The target is an S-protein homolog from Eucalyptus grandis, possibly a single domain of it.

Target sequence: MVDEPVVSVVSALPKGSQAMQIRCKRDGSTAAVIDQALSAGQGCSWAATEKALYRCEAVWARKFAAWEAFQPSRDAGQARVLWRVTEEGFFLRVNGTGWVRKAVWETE

Starting nanobody, numbered sequentially rather than by an antibody scheme: EVQLVESGGGLVQAGGSLRLFCAASGFTLSRQNIAWLRQAPGKRREWVALIAVFDLTVYADSVKDRFTISRDNAKNTVSLQMNSLKPEDTAIYFCARRRRGRFDLWGQGTQVTVSS

Backbone model:
Amino acid sequence: MVDEPVVSVVSALPKGSQAMQIRCKRDGSTAAVIDQALSAGQGCSWAATEKALYRCEAVWARKFAAWEAFQPSRDAGQARVLWRVTEEGFFLRVNGTGWVRKAVWETE
Amino acid sequence: EVQLVESGGGLVQAGGSLRLFCAASGFTLSRQNIAWLRQAPGKRREWVALIAVFDLTVYADSVKDRFTISRDNAKNTVSLQMNSLKPEDTAIYFCARRRRGRFDLWGQGTQVTVSS
Repeated sequence: MVDEPVVSVVSALPKGSQAMQIRCKRDGSTAAVIDQALSAGQGCSWAATEKALYRCEAVWARKFAAWEAFQPSRDAGQARVLWRVTEEGFFLRVNGTGWVRKAVWETE
Repeated sequence: EVQLVESGGGLVQAGGSLRLFCAASGFTLSRQNIAWLRQAPGKRREWVALIAVFDLTVYADSVKDRFTISRDNAKNTVSLQMNSLKPEDTAIYFCARRRRGRFDLWGQGTQVTVSS
């Protein structure tokens, strides 16, 4: 059985706020691997091809963002790639206990 | 060389509909964040709608559920369908490209006038 990295995105946006819309694609593909709404506390995930780049876009309230949710040079060799989305940005899980912000929301 | 050109503006009665078009030349819209903004007489330019690279959309509260932004990559255009128009929608409407947190390319605008 081939081990594929699992990429997960979890909304940590304020409870009761608008759901975040998220769409993720493998680079070069027209088909989305993720296309859904996430309420606060909800998450989504997909199995990544280890050598492929995956990009995501998100919309929440009147803000939007785009980021590289799986990047082979950064994430190869990881069984799990976990993102936490907050009002302050998009945080990647590091060292099993820490978070590093890799992207921010763009405002109007 | 690179341009955005708006069309489709005009005079319409309240409750009516219009469709605006934004055509790009010198570059393709398929990998661009494109927005519609508007400026009413005596007011500052305000954001109306944005379509992102993967076609997620963002709307100002005042137009949500009445306006729809969409992209046609084959025609290299972005459009704004405006339904249930109100006199307060009267404005010059601009198409703009958003990159790196700012609008770096603008069309000249198209006038929309909604009569009561």

All structures and effects described here came from computation, and none was measured in an experiment.

## Mutant 1: positions 33 and 54

Phenylalanine in place of the nanobody's Asn33, with valine in place of Phe54, ranked far worse than the starting design, our initial template. Asn33, in CDR1, had rested on target Phe64, while Phe54, in CDR2, had covered target Arg23, Lys25, Arg55, Cys56 and Glu57. Valine offers less surface to those mostly long side chains, but the mutant could not be placed reliably, leaving the cause uncertain.

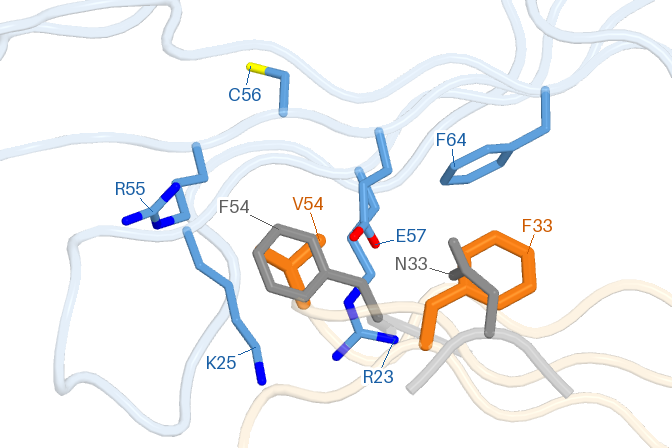
Valine at 54 and phenylalanine at 33 with target Arg23, Glu57 and Phe64 (old side chains gray, new ones orange, target blue). Each close-up shows one of several predicted models, with close polar atoms joined by dashes; the text follows the consensus of the predictions, so the two can differ.

## Mutant 2: positions 32 and 103

With phenylalanine in place of Gln32 and lysine in place of Phe103, the design ranked better. Position 32 made no lasting contact either way, but Lys103, in CDR3, gained a hydrogen bond to the backbone of target Glu108. A positive side chain plausibly suits this acidic end of the target, though neither substitution was tested alone. Both entered the template.

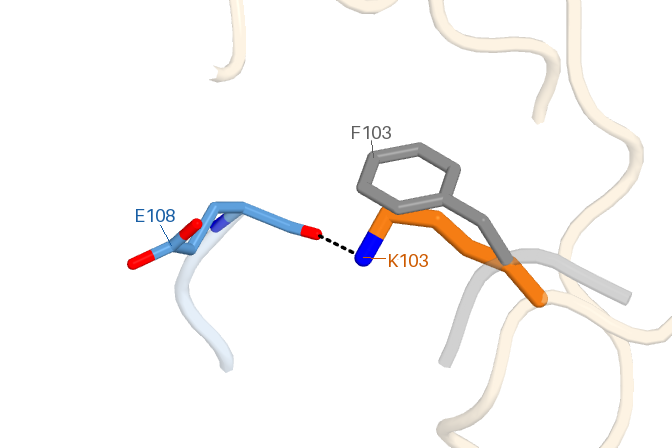
Lysine in place of Phe103, with target Glu108.

## Mutant 3: positions 52, 54 and 59

Proline in place of Ala52, histidine in place of Phe54 and leucine in place of Tyr59 were together computed to be highly unfavorable. Ala52 had only grazed target Glu57, and Tyr59 target Arg62. No dependable complex emerged; proline may have distorted CDR2, or the more polar histidine may have replaced Phe54 poorly.

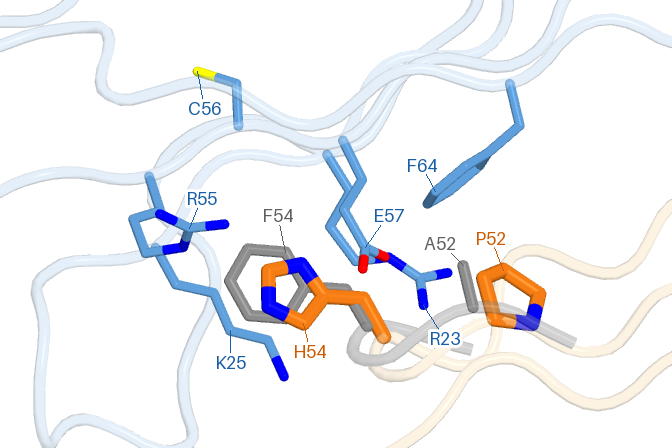
Histidine at 54 and proline at 52, with target Arg23, Glu57 and Phe64.

## Mutant 4: positions 52, 54 and 98

Valine in place of Ala52, tyrosine in place of Phe54 and phenylalanine in place of Arg98 made a much poorer predicted binder. In CDR3, Arg98 had lain against target Phe64, formed a salt bridge with Glu106 and hydrogen-bonded to the Glu108 backbone. A phenyl ring cannot supply those polar interactions, which may partly explain why the mutant's position became uncertain.

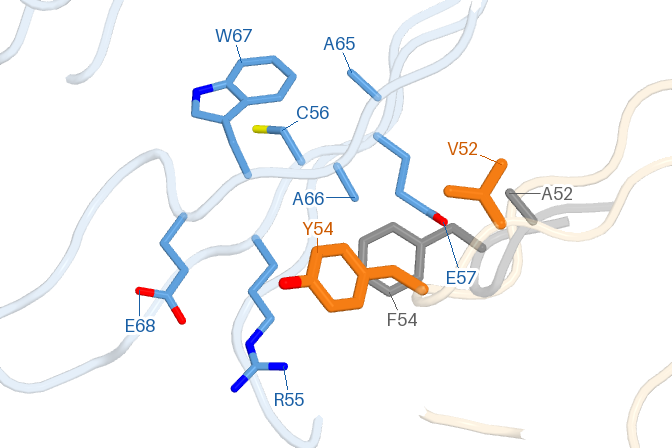
Tyrosine at 54 and valine at 52, with target Arg55, Glu57 and Trp67.

## Mutant 5: positions 53 and 101

The mutant with phenylalanine in place of Val53 and valine in place of Gly101 badly underperformed in silico. Val53 had made a backbone hydrogen bond to target Glu57, and Gly101 had brushed Glu106. Either added bulk or lost glycine flexibility could have disturbed the loops, but the modelled complex was too uncertain to tell.

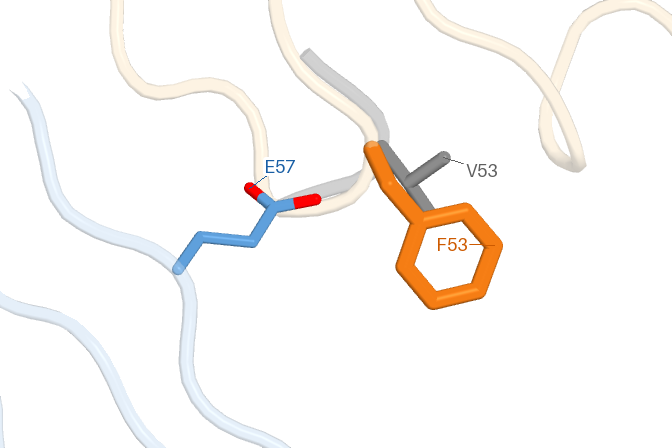
Phenylalanine in place of Val53, with target Glu57.

## Mutant 6: positions 52, 54 and 103

Placing leucine at three sites, in place of Ala52, Phe54 and Lys103, was predicted to strengthen binding. Leu52 reached target Glu57 and Phe64, and the nanobody's Val58 now met Phe64 too. Leu54 kept the backbone hydrogen bonds to target Arg23 and Glu57 but lost Arg55, while Leu103 gave up the bond to Glu108. Fuller nonpolar cover of Phe64 probably outweighed those losses. All three leucines joined the template.

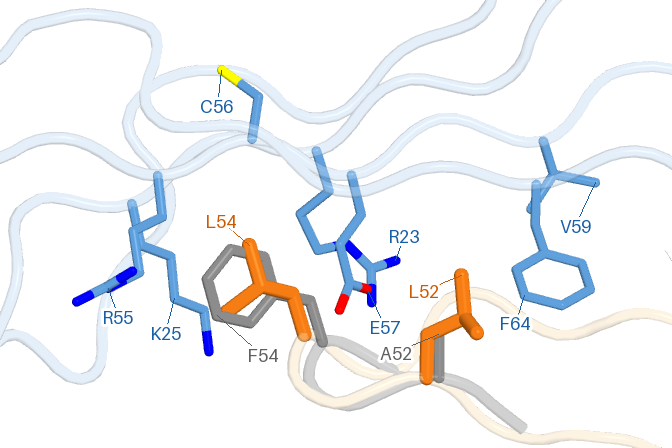
Leucines at 52 and 54, with target Arg23, Glu57 and Phe64.

## Mutant 7: positions 53, 59 and 98

Histidine in place of Val53, asparagine in place of Tyr59 and lysine in place of Arg98 ranked far below the template. Contacts at 53 and 59 were unchanged. Arg98, however, had formed salt bridges with target Glu106 and Glu108, and lysine lost both and only skimmed Phe64. Charge alone seemed insufficient without arginine's reach and broad, flat tip.

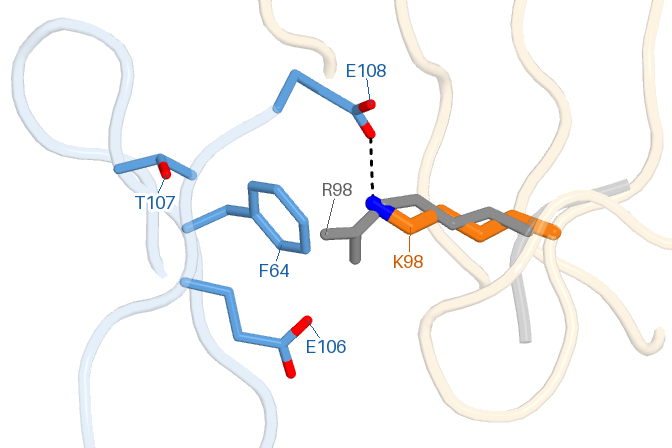
Lysine in place of Arg98, with target Phe64, Glu106 and Glu108.

## Mutant 8: positions 52 and 53

Tryptophan in place of Leu52, alongside tyrosine in place of Val53, was computed to be very unfavorable. Leu52 had fitted against target Glu57 and Phe64, next to the backbone bond from Val53. The mutant found no convincing placement, perhaps because two large rings crowded this close approach.

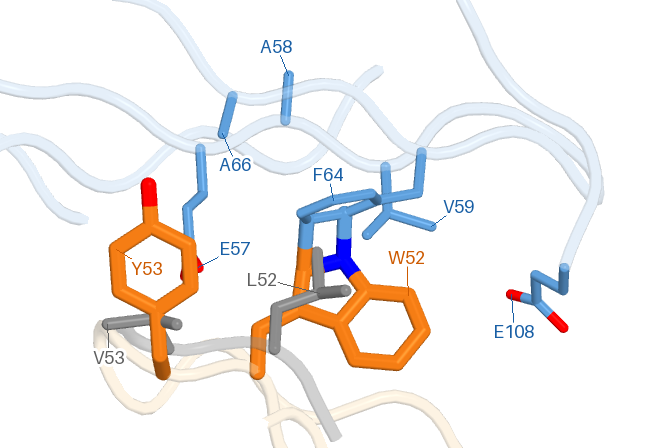
Tryptophan at 52 and tyrosine at 53, with target Glu57, Val59 and Phe64.

## Mutant 9: positions 33, 53 and 98

Predicted binding weakened sharply with proline in place of Asn33, alanine in place of Val53 and threonine in place of Arg98. Ala53 kept its backbone bond, but Pro33 and Thr98 were out of contact, and the salt bridges vanished. The nanobody's Trp47 and Val58 also lost target Arg62, and Leu56 lost Ile22. A new backbone bond from Gly101 to target Glu106 apparently could not compensate.

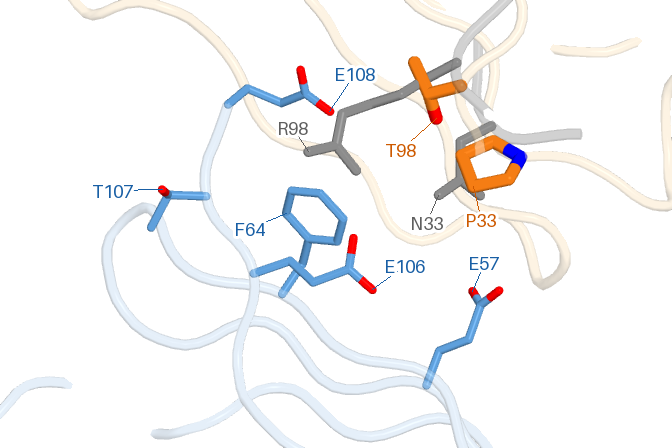
Threonine at 98 and proline at 33, with target Phe64, Glu106 and Glu108.

## Mutant 10: positions 52, 54 and 56

A mutant carrying tryptophan in place of Leu52, asparagine in place of Leu54 and glutamine in place of Leu56 ranked much worse. Leu56, in CDR2, had spanned two target strands, touching Gln21, Ile22 and Arg23 on one and Glu57, Ala58 and Val59 on the other. Polar amides probably covered this surface poorly, although with no trustworthy model the tryptophan was equally suspect.

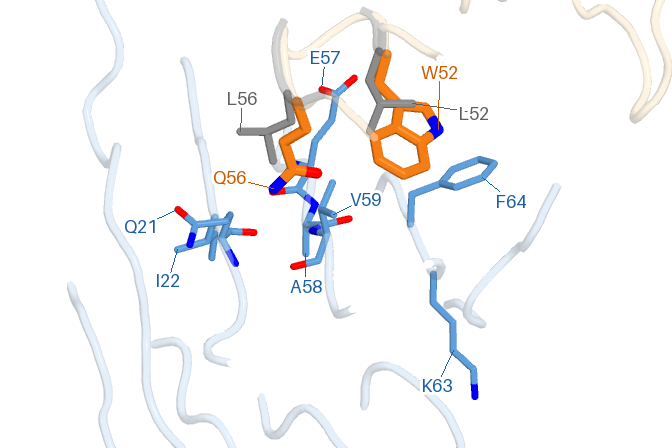
Glutamine at 56 and tryptophan at 52, laid onto the earlier design's pose, with target Gln21, Val59 and Phe64.

## Mutant 11: positions 56 and 59

Tyrosine in place of Leu56 and glutamine in place of Tyr59 gave a far poorer predicted binder, whose orientation on the target was unresolved. Tyr59 had made only glancing contact with target Arg62, so the likelier problem was fitting a long, rigid ring into leucine's seat between the strands.

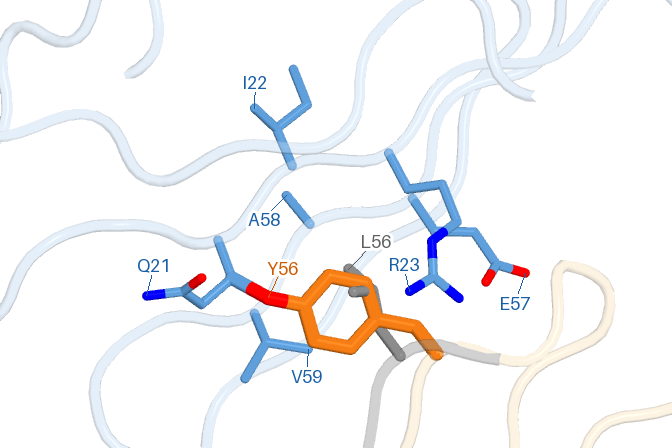
Tyrosine in place of Leu56, with target Gln21, Arg23 and Val59.

## Mutant 12: positions 56 and 59

With arginine in place of Leu56 and phenylalanine in place of Tyr59, the nanobody underperformed heavily in silico. Phe59 grazed target Arg62 as before. Arg56 gained a salt bridge to target Asp35, but lost its packing with Ile22, Glu57 and Ala58 and brought positive charge close to Arg23. The new ion pair appeared to be a poor trade.

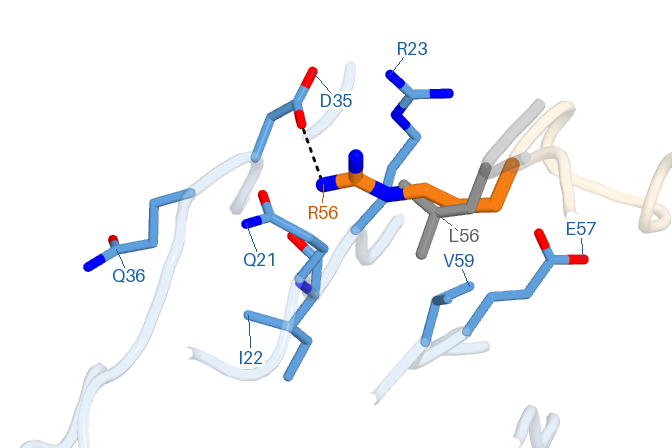
Arginine in place of Leu56, with target Arg23, Asp35 and Val59.

## Mutant 13: positions 56 and 58

Alanine in place of both Leu56 and Val58 was predicted to weaken binding greatly. Val58 had nestled against target Val59, Arg62 and Phe64, and neither alanine made more than slight contact. Leu54 picked up target Arg55, but methyl groups seemed too short to cover the strands.

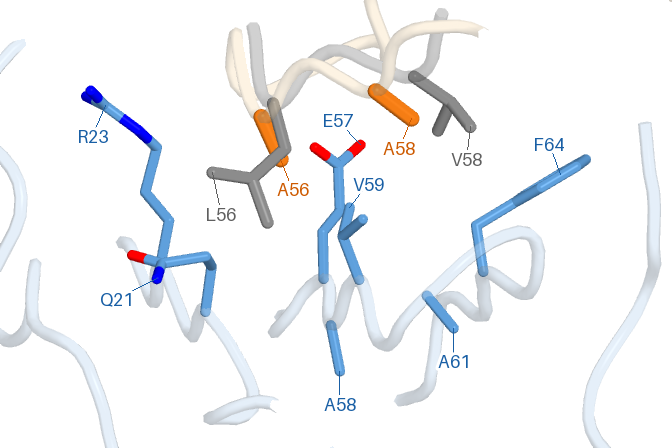
Alanines at 56 and 58, with target Arg23, Val59 and Phe64.

## Mutant 14: positions 54 and 56

Tyrosine in place of Leu54, paired with tryptophan in place of Leu56, ranked far worse. Both leucines had leaned on target Arg23 and Glu57, so their larger replacements may have competed for room. No reliable arrangement was found to confirm this.

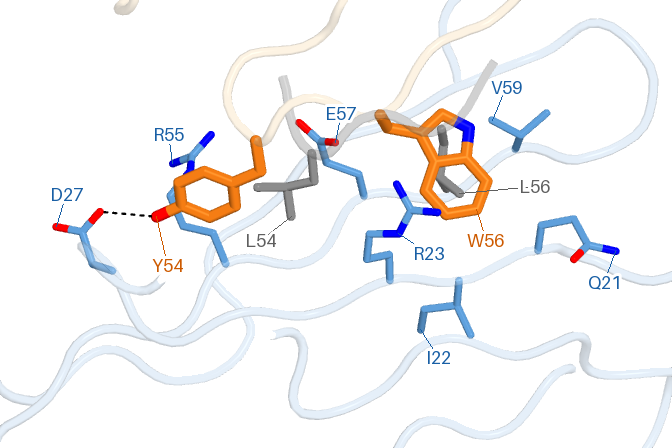
Tryptophan at 56 and tyrosine at 54, with target Arg23, Arg55 and Glu57.

## Mutant 15: positions 54 and 55

Phenylalanine in place of Leu54 and asparagine in place of Asp55 outperformed the template in silico. The restored ring regained target Arg55 while the backbone bonds held. Asn55 touched target Arg23 and Glu57 as lightly as aspartate had, though removing a negative charge near Glu57 may also have helped. Both substitutions were carried forward.

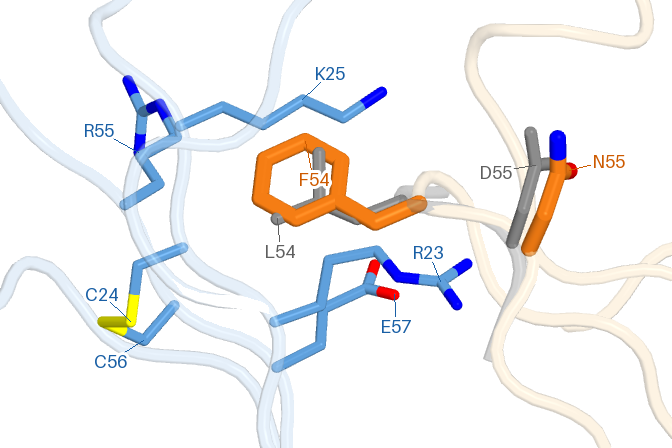
Phenylalanine at 54 and asparagine at 55, with target Arg23, Arg55 and Glu57.

## Mutant 16: positions 33, 54 and 56

Leucine in place of Asn33, threonine in place of Phe54 and isoleucine in place of Leu56 were computed to be strongly unfavorable, and yielded no credible complex. Threonine and isoleucine branch close to the backbone, which may not suit the template's snug fit against target Arg23 and Glu57. A contribution from Leu33 could not be excluded.

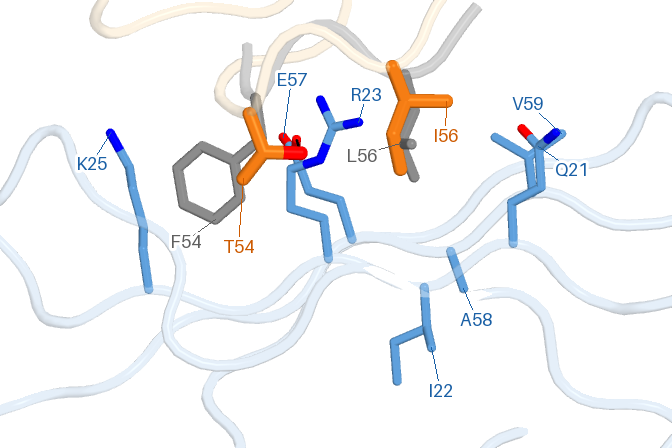
Threonine at 54 and isoleucine at 56, with target Arg23, Glu57 and Val59.

## Mutant 17: positions 31, 32 and 33

Aspartate in place of Arg31, tyrosine in place of Phe32 and proline in place of Asn33 left the ranking essentially unchanged, and the template stayed. Of these CDR1 residues, only Asn33 had touched the target, faintly, at Glu57 and Phe64, and none of the replacements held a contact. Proline's tolerance here suggests that mutant 9 suffered mainly from its other substitutions.

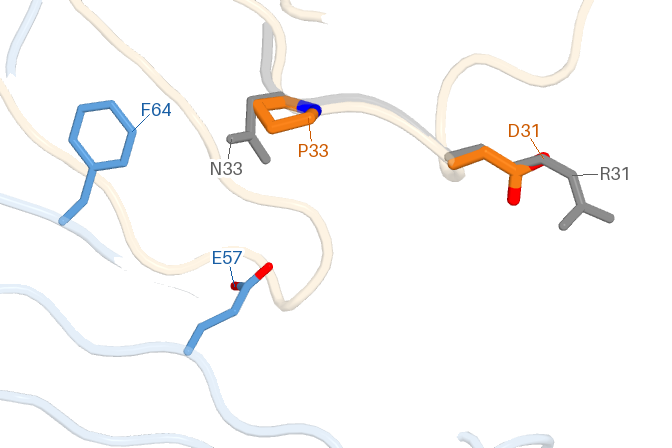
Proline at 33 and aspartate at 31, with target Glu57 and Phe64.

## Mutant 18: positions 52, 53 and 54

Aspartate in place of Leu52, leucine in place of Val53 and tyrosine in place of Phe54 produced a much poorer predicted binder. Aspartate would replace nonpolar contact with target Phe64 by a negative charge beside Glu57. That is a plausible cause, but the mutant's placement was unreliable, and tyrosine at 54 had accompanied large losses before.

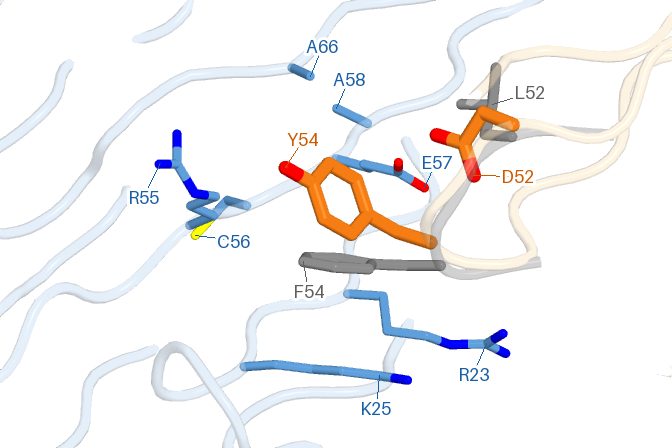
Tyrosine at 54 and aspartate at 52, laid onto the earlier design's pose, with target Arg23, Arg55 and Glu57.

## Mutant 19: positions 54 and 58

Serine in place of Phe54, with leucine in place of Val58, ranked worse. Ser54 kept the backbone bonds and added a hydrogen bond to target Glu57, but lost Lys25, Arg55 and Cys56. Leu58 extended to target Lys63, and the nanobody's Leu50 reached Glu108. These gains may have softened the loss of the ring without repaying it.

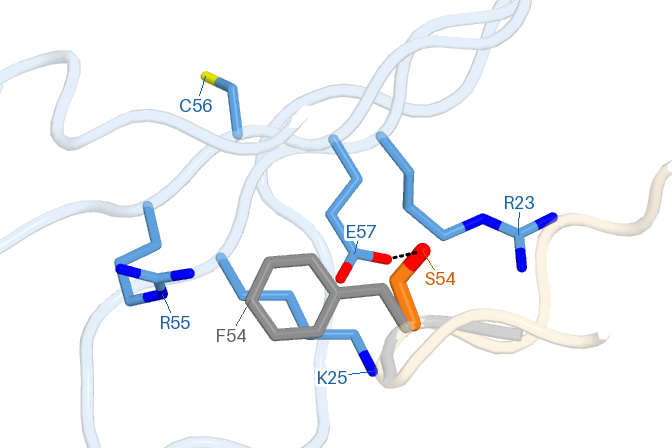
Serine in place of Phe54, with target Arg23, Lys25 and Glu57.

## What this target wants

The best design was mutant 15, which ranked far above the start and had a confidently modelled interface. It differed from the start at Phe32, Leu52, Asn55 and Leu103.

Final sequence: EVQLVESGGGLVQAGGSLRLFCAASGFTLSRFNIAWLRQAPGKRREWVALILVFNLTVYADSVKDRFTISRDNAKNTVSLQMNSLKPEDTAIYFCARRRRGRLDLWGQGTQVTVSS

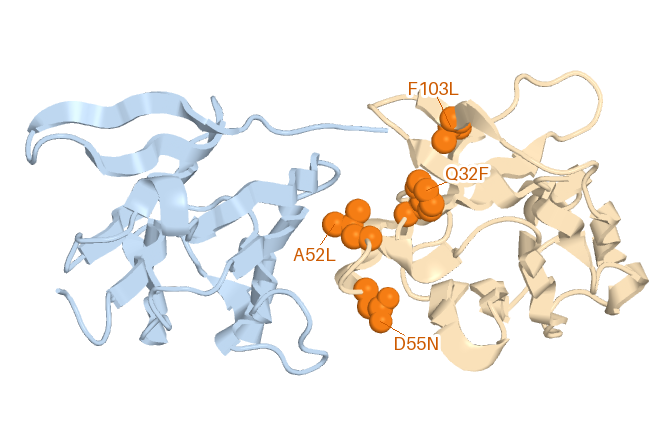
The final complex, with the target pale blue, the nanobody pale orange and side chains that differ from the start as orange spheres.

The predictions favor a nonpolar CDR2 laid across the target's strands, with backbone hydrogen bonds from positions 53 and 54 to target Glu57, and from 54 to Arg23. They favor phenylalanine at 54, with leucine workable, and leucine at 56, where every replacement accompanied a large loss. Target Phe64 is best covered by the nanobody's Leu50, Leu52 and Val58, while framework Trp47 rests on target Arg62 and Glu108. In CDR3, arginine is preferred at 98, pairing with target Glu106 and Glu108. CDR1 appears more forgiving.

Because substitutions came in groups, the cautions are inferences. The predictions argue against tryptophan or negative charge at 52, replacing Val53, small or polar residues at 54, shrinking, enlarging or charging Leu56, and giving up Arg98, even for lysine.